Side-chain replacements in a minibinder against an ATP-binding domain-containing protein

The binder covers a largely hydrophobic surface of an ATP-binding domain-containing protein from Betaproteobacteria, comprising the exposed edge of a β-sheet and the helices and loops beside it. The structures and outcomes described here are all computed, and none has been measured.

Target sequence: MGQFWTVINNITVLIADALRKADYYAALRRLPLPKPATWLEEGIRANNTVLIDTIQRFKGLESPIVILWGLDTIDLTRSEELLYVGMSRAKSLLIVFGTAATCAAFEGATA

Starting binder sequence (79 residues): MDELIEKILKRMPGIDPDALARLGDSRAGKIIAFIYEGDDGNLLLELRYVPDPDGDRQPRRVFNANDLSDEEFAALFLQ

The binder's first strand pairs with the target's edge strand through backbone hydrogen bonds running from target Ser92 to Gly98. Its first helix lies against target Leu28, Leu31, Trp39, Ile65, Trp69 and Phe97, and its second helix meets target Val7, Ser92 and Leu93. Each mutant is made from the best design so far and compared with it. Replaced residues always belong to the binder, and the residues they contact belong to the target.

Mutant 1. Lysine 10, in the first helix, is changed to leucine. The lysine only grazes target Pro34. With this replacement, the binder is expected to bind about as tightly, and the starting design is retained. Leu10 does rest against Pro34, but a small nonpolar contact at the rim of the interface seems to add little.

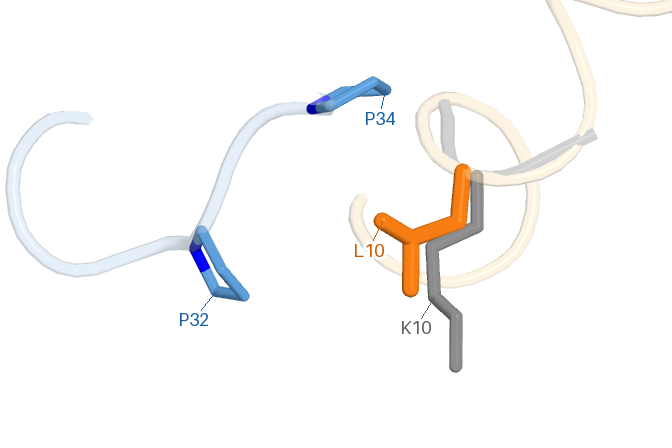
Lysine 10 to leucine beside target Pro32 and Pro34, with the old side chain in gray, the new one in orange and target residues in blue. Only one of the repeated predictions is pictured each time, with dashes for its possible hydrogen bonds; a bond that most other predictions lack is treated as absent in the text.

Mutant 2. Leucine 20 becomes methionine and phenylalanine 34 becomes tryptophan. Leu20, in the second helix, contacts target Ile65, Ser92 and Leu93; Phe34, in the first strand, contacts target Val96, Cys103, Phe106 and Glu107. Probably, the pair leaves the binder binding just as tightly, and it is not adopted. Met20 keeps the leucine's partners, Trp34 loses Phe106, and binder Leu23 now reaches Ser92. Both replacements preserve hydrophobic character, which may be why little changes.

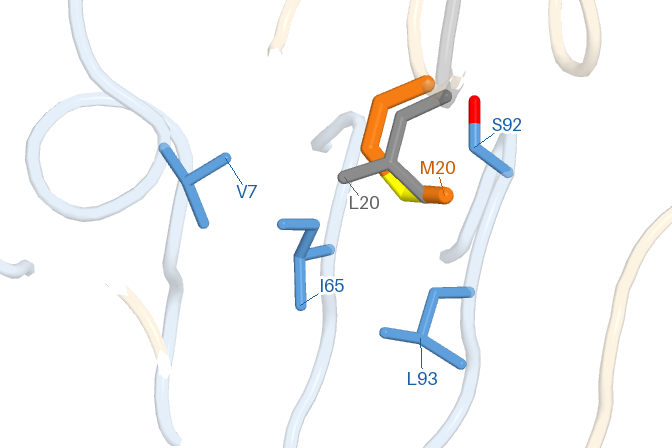
Leucine 20 to methionine, with target Val7, Ile65, Ser92 and Leu93.

Mutant 3. This mutant combines glycine 14 to tryptophan with isoleucine 32 to threonine. Gly14, ending the first helix, has no stable target contact, while Ile32, in the first strand, lies on target Leu94. The combination is predicted to disfavor binding strongly and is discarded. Trp14 finds no lasting partner, Thr32 still meets Leu94, and binder Met12 loses Ile65. A hydroxyl may suit the nonpolar sheet poorly, or removing glycine may strain the end of the helix; the two effects cannot be separated.

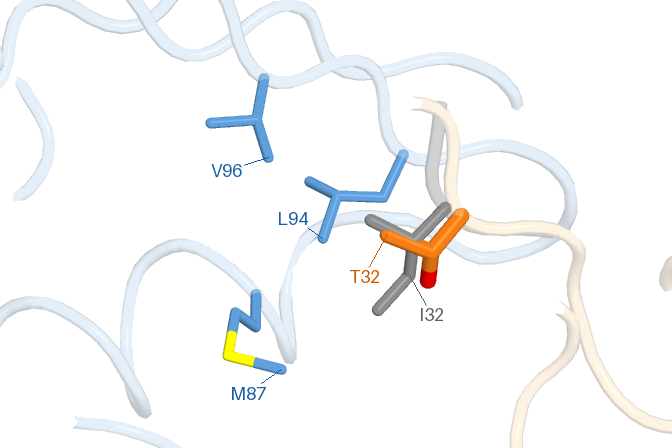
Isoleucine 32 to threonine, with target Met87, Leu94 and Val96.

Mutant 4. The replacements are leucine 4 to isoleucine and phenylalanine 34 to histidine. Leu4 sits against target Phe97, and Phe34 spans target Val96, Cys103, Phe106 and Glu107. Together they are likely neutral for binding, so neither is kept. Ile4 maintains the Phe97 contact, and His34 retains all its predecessor's partners except Glu107. A smaller, more polar ring appears able to cover this patch.

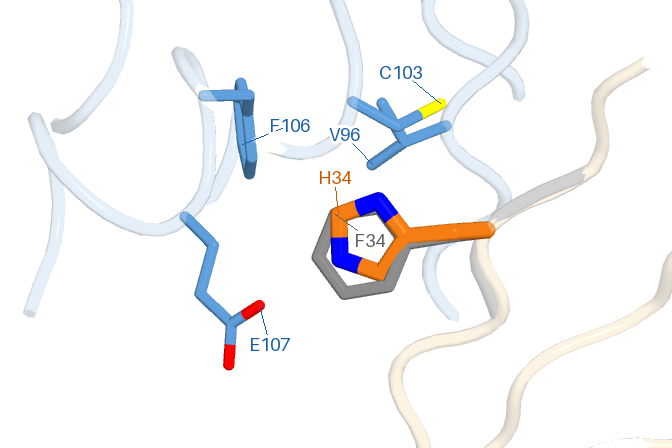
Phenylalanine 34 to histidine, with target Val96, Cys103, Phe106 and Glu107.

Mutant 5. Aspartate 2 is changed to glutamate and leucine 20 to tyrosine. Asp2 forms a salt bridge with target Arg30 and touches Leu31 and Trp69, while Leu20 contacts target Ile65, Ser92 and Leu93. In the prediction, these replacements render the binder less potent at binding, and they are dropped. Both new residues keep the old partners, so the contacts do not explain the loss. Tyrosine's rigid, polar-tipped ring may fit less comfortably than leucine or methionine.

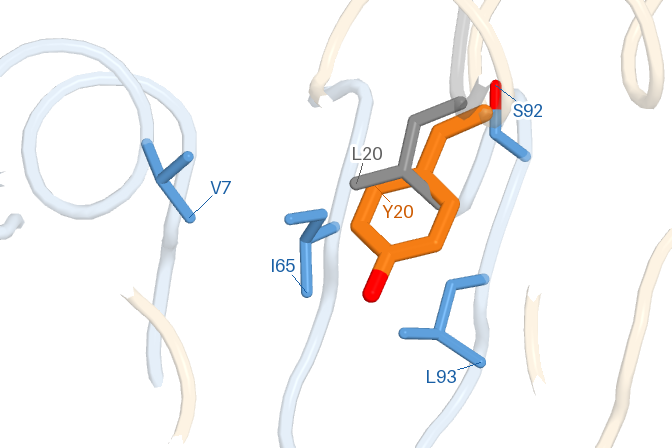
Leucine 20 to tyrosine, with target Val7, Ile65, Ser92 and Leu93.

Mutant 6. Proline 17 becomes leucine and isoleucine 35 becomes valine. Pro17, in the second helix, touches target Val7. Ile35 lies against target Ile95 and Phe97, with backbone hydrogen bonds to Val96 and Gly98. With both replacements, the binder is expected to bind more tightly, and this becomes the best design so far. Leu17 spreads across target Trp5, Thr6, Val7 and Asn10. Val35 gives up Ile95 but keeps Phe97 and the strand pairing, and binder Met1 gains Phe97. Wider coverage of the target helix is a plausible cause, although neither replacement is tested alone.

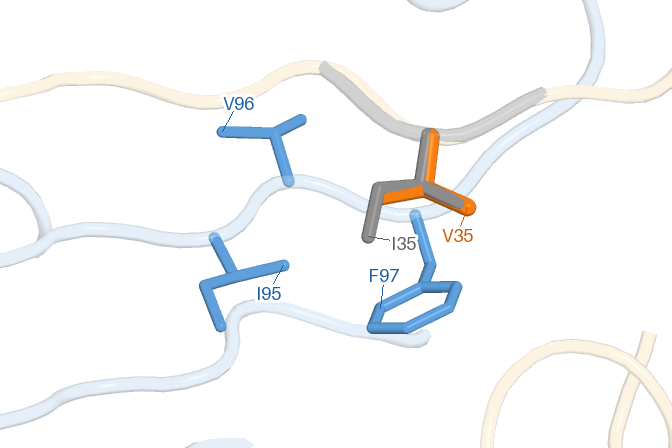
Isoleucine 35 to valine, with target Ile95, Val96 and Phe97.

Mutant 7. Lysine 30 to leucine is paired with phenylalanine 34 to isoleucine. Lys30 hydrogen-bonds to the backbone of target Met87 and Ala90 and touches Ala90 and Ser92; Phe34 covers target Val96, Cys103, Phe106 and Glu107. Predicted binding is about as tight as before, and the pair is not carried forward. Leu30 forfeits the hydrogen bonds but adds Leu93 and Leu94, while Ile34 loses Val96. New nonpolar packing may offset what is given up.

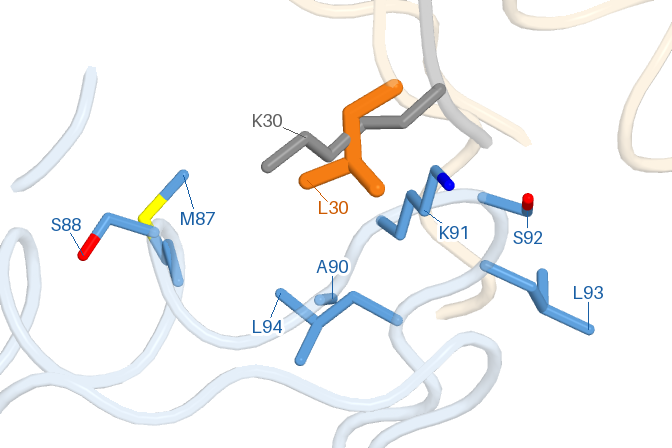
Lysine 30 to leucine, with target Met87, Ala90, Ser92, Leu93 and Leu94.

Mutant 8. Methionine 12 is changed to proline. The methionine extends from the first helix into a hydrophobic cluster that includes target Ile11, Ile65 and Ile95. Applied to the best design so far, the replacement is computed to disfavor binding heavily and is rejected. Pro12 makes no lasting contact, and binder Pro13 loses target Ile8. Proline is probably too short to fill the site and, lacking an amide hydrogen, may also distort the helix.

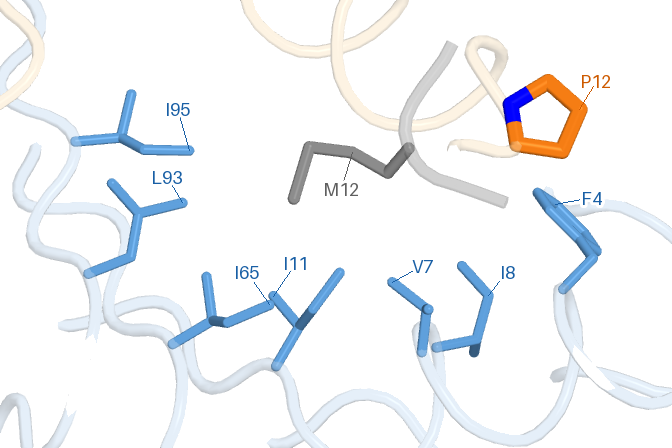
Methionine 12 to proline, with target Val7, Ile8, Ile11, Ile65 and Ile95.

Mutant 9. The replacements are glutamate 6 to phenylalanine and arginine 27 to histidine. Glu6 rests on target Leu31 and Pro32, whereas Arg27, in the second helix, has no persistent partner. The pair is likely detrimental to binding and is set aside. Phe6 reaches the same residues as the glutamate, and His27 also stays clear of the target. The contacts offer no clear reason, and either replacement could be responsible.

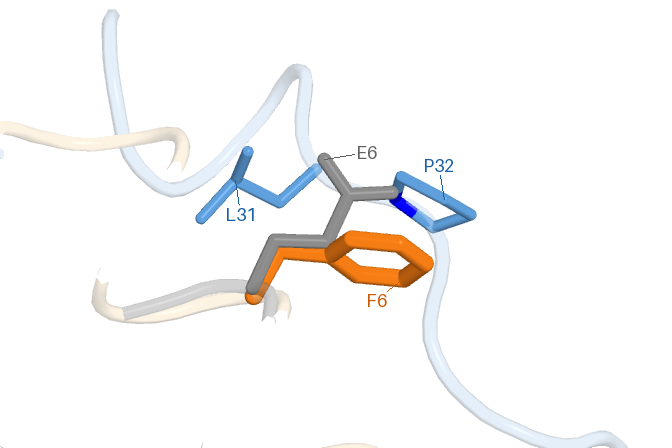
Glutamate 6 to phenylalanine, with target Leu31 and Pro32.

Mutant 10. Leucine 9, which nestles against target Trp39 and Ile67, becomes arginine. The models suggest that this renders the binder far less potent at binding, and the leucine stays. Arg9 merely brushes target Leu33. Along the same helix, binder Asp2 loses Trp69, Glu6 loses Pro32 and Pro13 loses Ile8. A charged group is costly to bury in a nonpolar pocket, and its exclusion probably unsettles the whole helix.

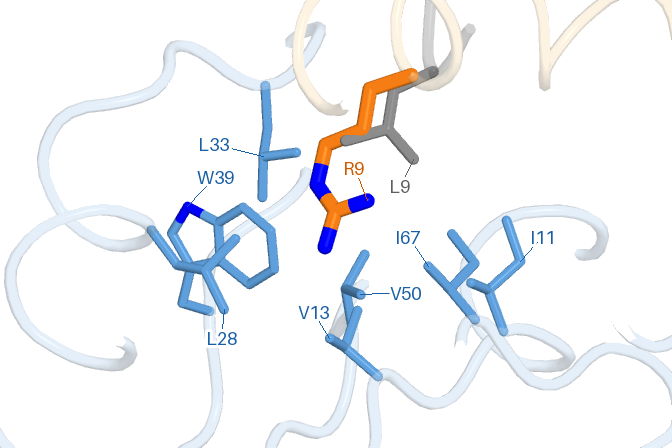
Leucine 9 to arginine, with target Ile11, Leu28, Leu33, Trp39 and Ile67.

Mutant 11. Aspartate 2 to glutamate is made alone. The aspartate pairs with target Arg30 and touches Leu31 and Trp69. With this replacement, the binder is expected to bind just as tightly, and Asp2 is retained. Glu2 contacts Ala27 and Leu31 but neither Arg30 nor Trp69, so the salt bridge appears dispensable. This points toward Tyr20 as the problem in mutant 5, although the background differs.

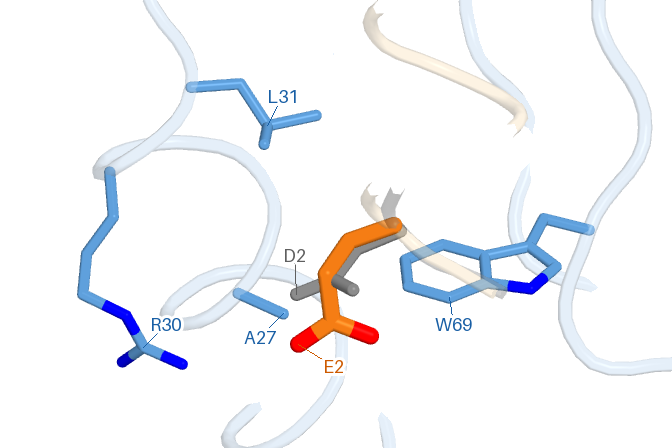
Aspartate 2 to glutamate, with target Ala27, Arg30, Leu31 and Trp69.

Mutant 12. Alanine 33 is changed to arginine. The alanine lies midway along the paired strand, its backbone hydrogen-bonded to target Leu94 and Val96. Probably, the replacement leaves the binder binding much less tightly, and it is discarded. The hydrogen bonds survive, but binder Ile5 loses target Leu31 and binder Phe77 gains Ile95. These shifts suggest that a long, charged side chain crowds the hydrophobic face of the joined sheet.

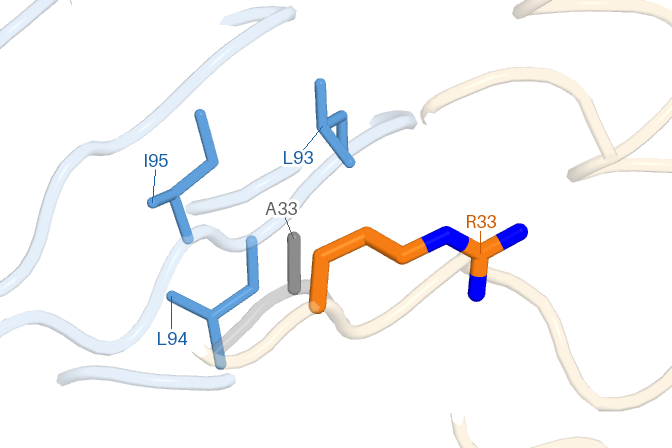
Alanine 33 to arginine, with target Leu93, Leu94 and Ile95.

Mutant 13. Methionine 1, which lies over target Trp69, Phe97 and Gly98, becomes threonine. The replacement is predicted to be binding-neutral and is not adopted. Thr1 keeps only a glancing contact with Trp69. Chain ends are often mobile, which may explain why the lost packing matters so little.

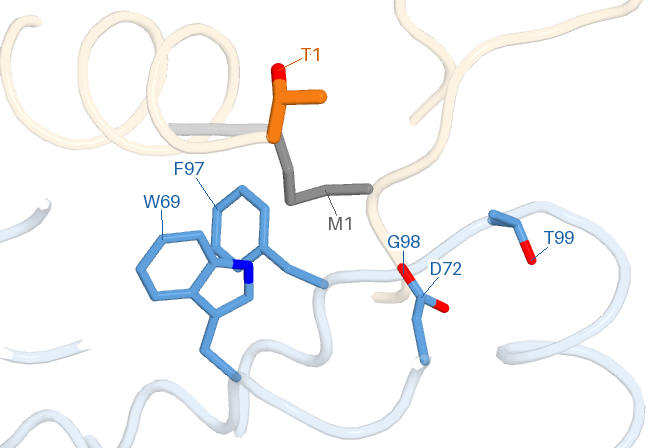
Methionine 1 to threonine, with target Trp69, Asp72, Phe97, Gly98 and Thr99.

Mutant 14. Isoleucine 32, resting on target Leu94, is changed to leucine. This is likely beneficial for binding, and the mutant becomes the best design so far. Leu32 still contacts Leu94, and the adjacent binder Ala33 now touches target Ile95. Moving the side-chain branch away from the backbone may let the strands settle together more snugly while keeping the site nonpolar.

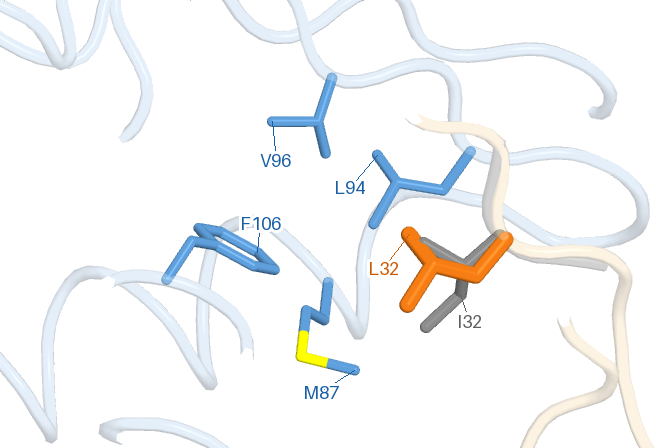
Isoleucine 32 to leucine, with target Met87, Leu94, Val96 and Phe106.

Mutant 15. Isoleucine 5 to methionine is combined with lysine 30 to leucine. Ile5 sits among target Leu28, Leu31, Trp69 and Phe97, and Lys30 hydrogen-bonds to the backbone of target Met87 and Ala90. The pair may render the binder less potent at binding, according to the prediction, and is dropped. Met5 additionally reaches Ile67, and Leu30 again trades hydrogen bonds for Leu93 and Leu94. However, binder Asp2 and Glu6 both lose Leu31, and Asp2 loses Trp69. Because Leu30 is tolerated in mutant 7, displacement of the helix by methionine is a plausible but unproven cause.

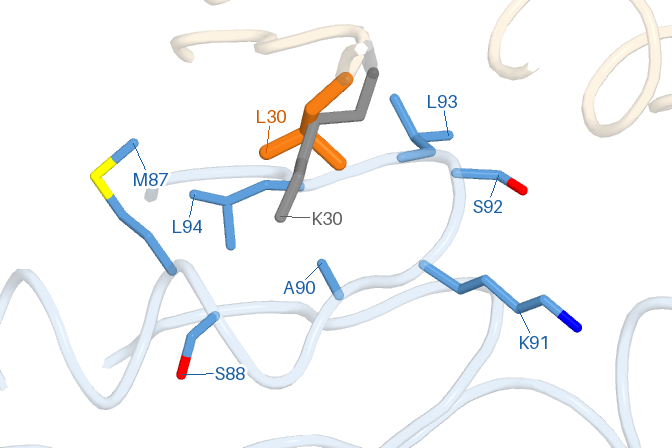
Lysine 30 to leucine, with target Met87, Ala90, Ser92, Leu93 and Leu94.

Mutant 16. Isoleucine 15, a loop residue in marginal contact with target Val7 and Leu93, becomes valine. With this replacement, the binder is expected to bind about as tightly, so Ile15 remains. Val15 has no stable partner. Nearby contacts are exchanged, with target Ile65 passing from binder Met12 to Leu20, and the gains and losses seem to balance.

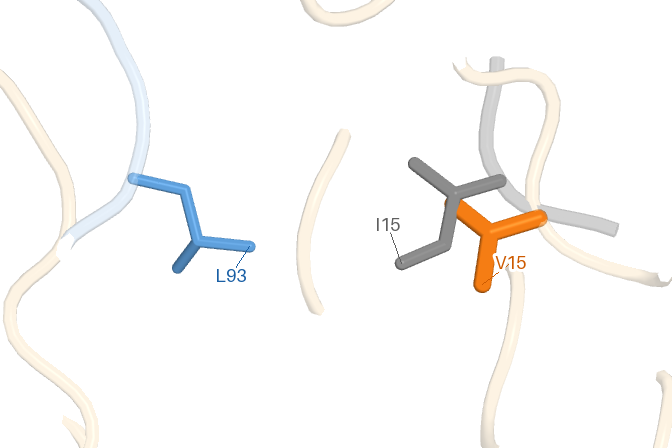
Isoleucine 15 to valine, with target Leu93.

Mutant 17. Glycine 24, in the second helix, is changed to asparagine. In the best design so far, the glycine has no sustained target contact. Probably, the replacement leaves the binder binding just as tightly, and it is not kept. Asn24 touches target Ser92 and hydrogen-bonds to its backbone. Such a bond may do little more than replace one made with water.

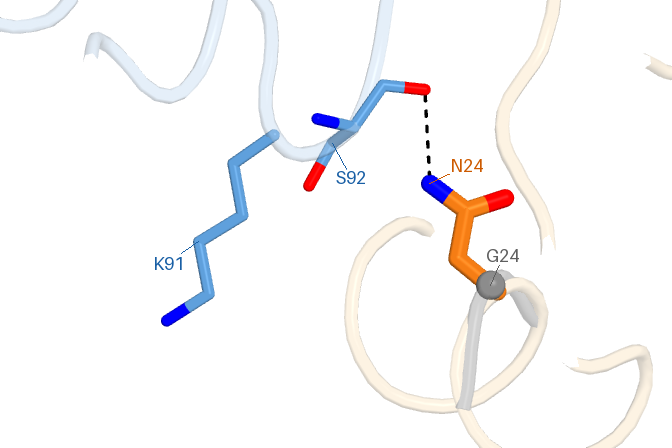
Glycine 24 to asparagine, with target Lys91 and Ser92.

Mutant 18. Aspartate 2 to glutamate is combined with phenylalanine 34 to isoleucine. Asp2 touches target Leu31 and Trp69, and Phe34 covers target Val96, Cys103, Phe106 and Glu107. The combination is predicted to disfavor binding and is rejected. Glu2 keeps both partners, but Ile34 loses Val96 and Phe106, and binder Arg48 no longer lies against Glu107. Thinner coverage of this patch may be responsible. Both replacements appear in earlier neutral mutants, however, so their effects may depend on context.

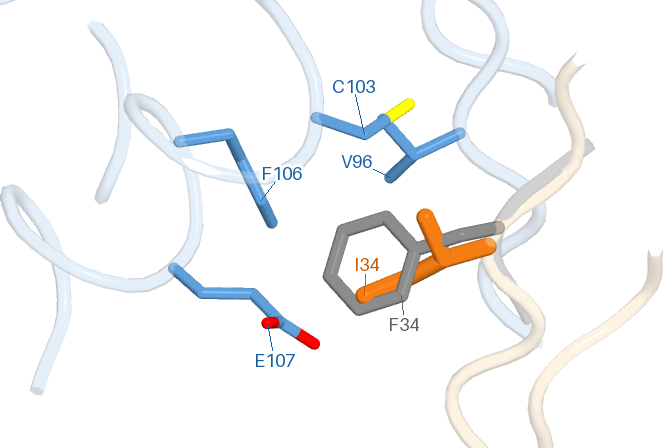
Phenylalanine 34 to isoleucine, with target Val96, Cys103, Phe106 and Glu107.

The best design overall is mutant 14, which carries proline 17 to leucine, isoleucine 32 to leucine and isoleucine 35 to valine. It is predicted to bind better than the starting design, and its interface is modelled with confidence.

Final binder sequence: MDELIEKILKRMPGIDLDALARLGDSRAGKILAFVYEGDDGNLLLELRYVPDPDGDRQPRRVFNANDLSDEEFAALFLQ

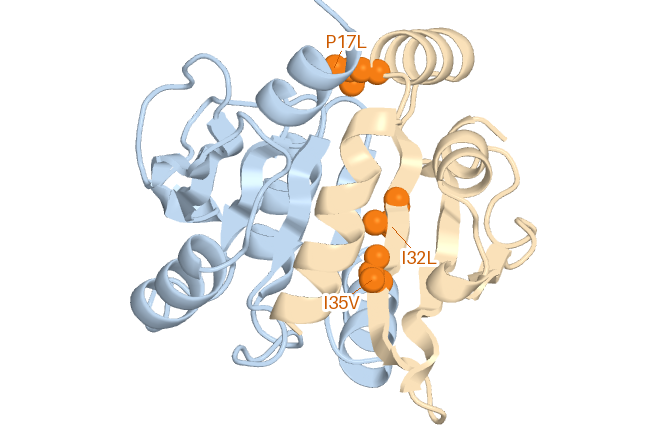
The final complex, with the target in pale blue, the binder in pale orange and the side chains that differ from the start as orange spheres.

Against this target, the predictions favor a binder that extends the sheet and covers the neighboring hydrophobic surface. Binder residues 31, 33 and 35 supply the backbone pairing. Along that strand, the preferred side chains are leucine at 32 against target Leu94, a small residue such as alanine at 33, and valine at 35 against Phe97. A ring at 34 appears the safer way to cover target Val96 and Cys103, although its identity can vary.

In the first helix, the models favor nonpolar anchors: Ile5 among target Leu28, Leu31, Trp69 and Phe97, Leu9 against Trp39 and Ile67, and Met12 against Ile11, Ile65 and Ile95. The second helix is suited by leucine or methionine at 20 and by Leu17, which is adopted together with Val35 and finally lies against target Asn10, Pro64 and Ile65. Binder positions 1, 2, 10, 15 and 24 tolerate the single replacements tried, and extra contacts at the rim bring no predicted gain.

The clearest changes to avoid are arginine at 9 or 33 and proline at 12. Tryptophan at 14, threonine at 32, tyrosine at 20, methionine at 5, phenylalanine at 6 and histidine at 27 also warrant caution, though each is seen only as part of a pair predicted to weaken binding.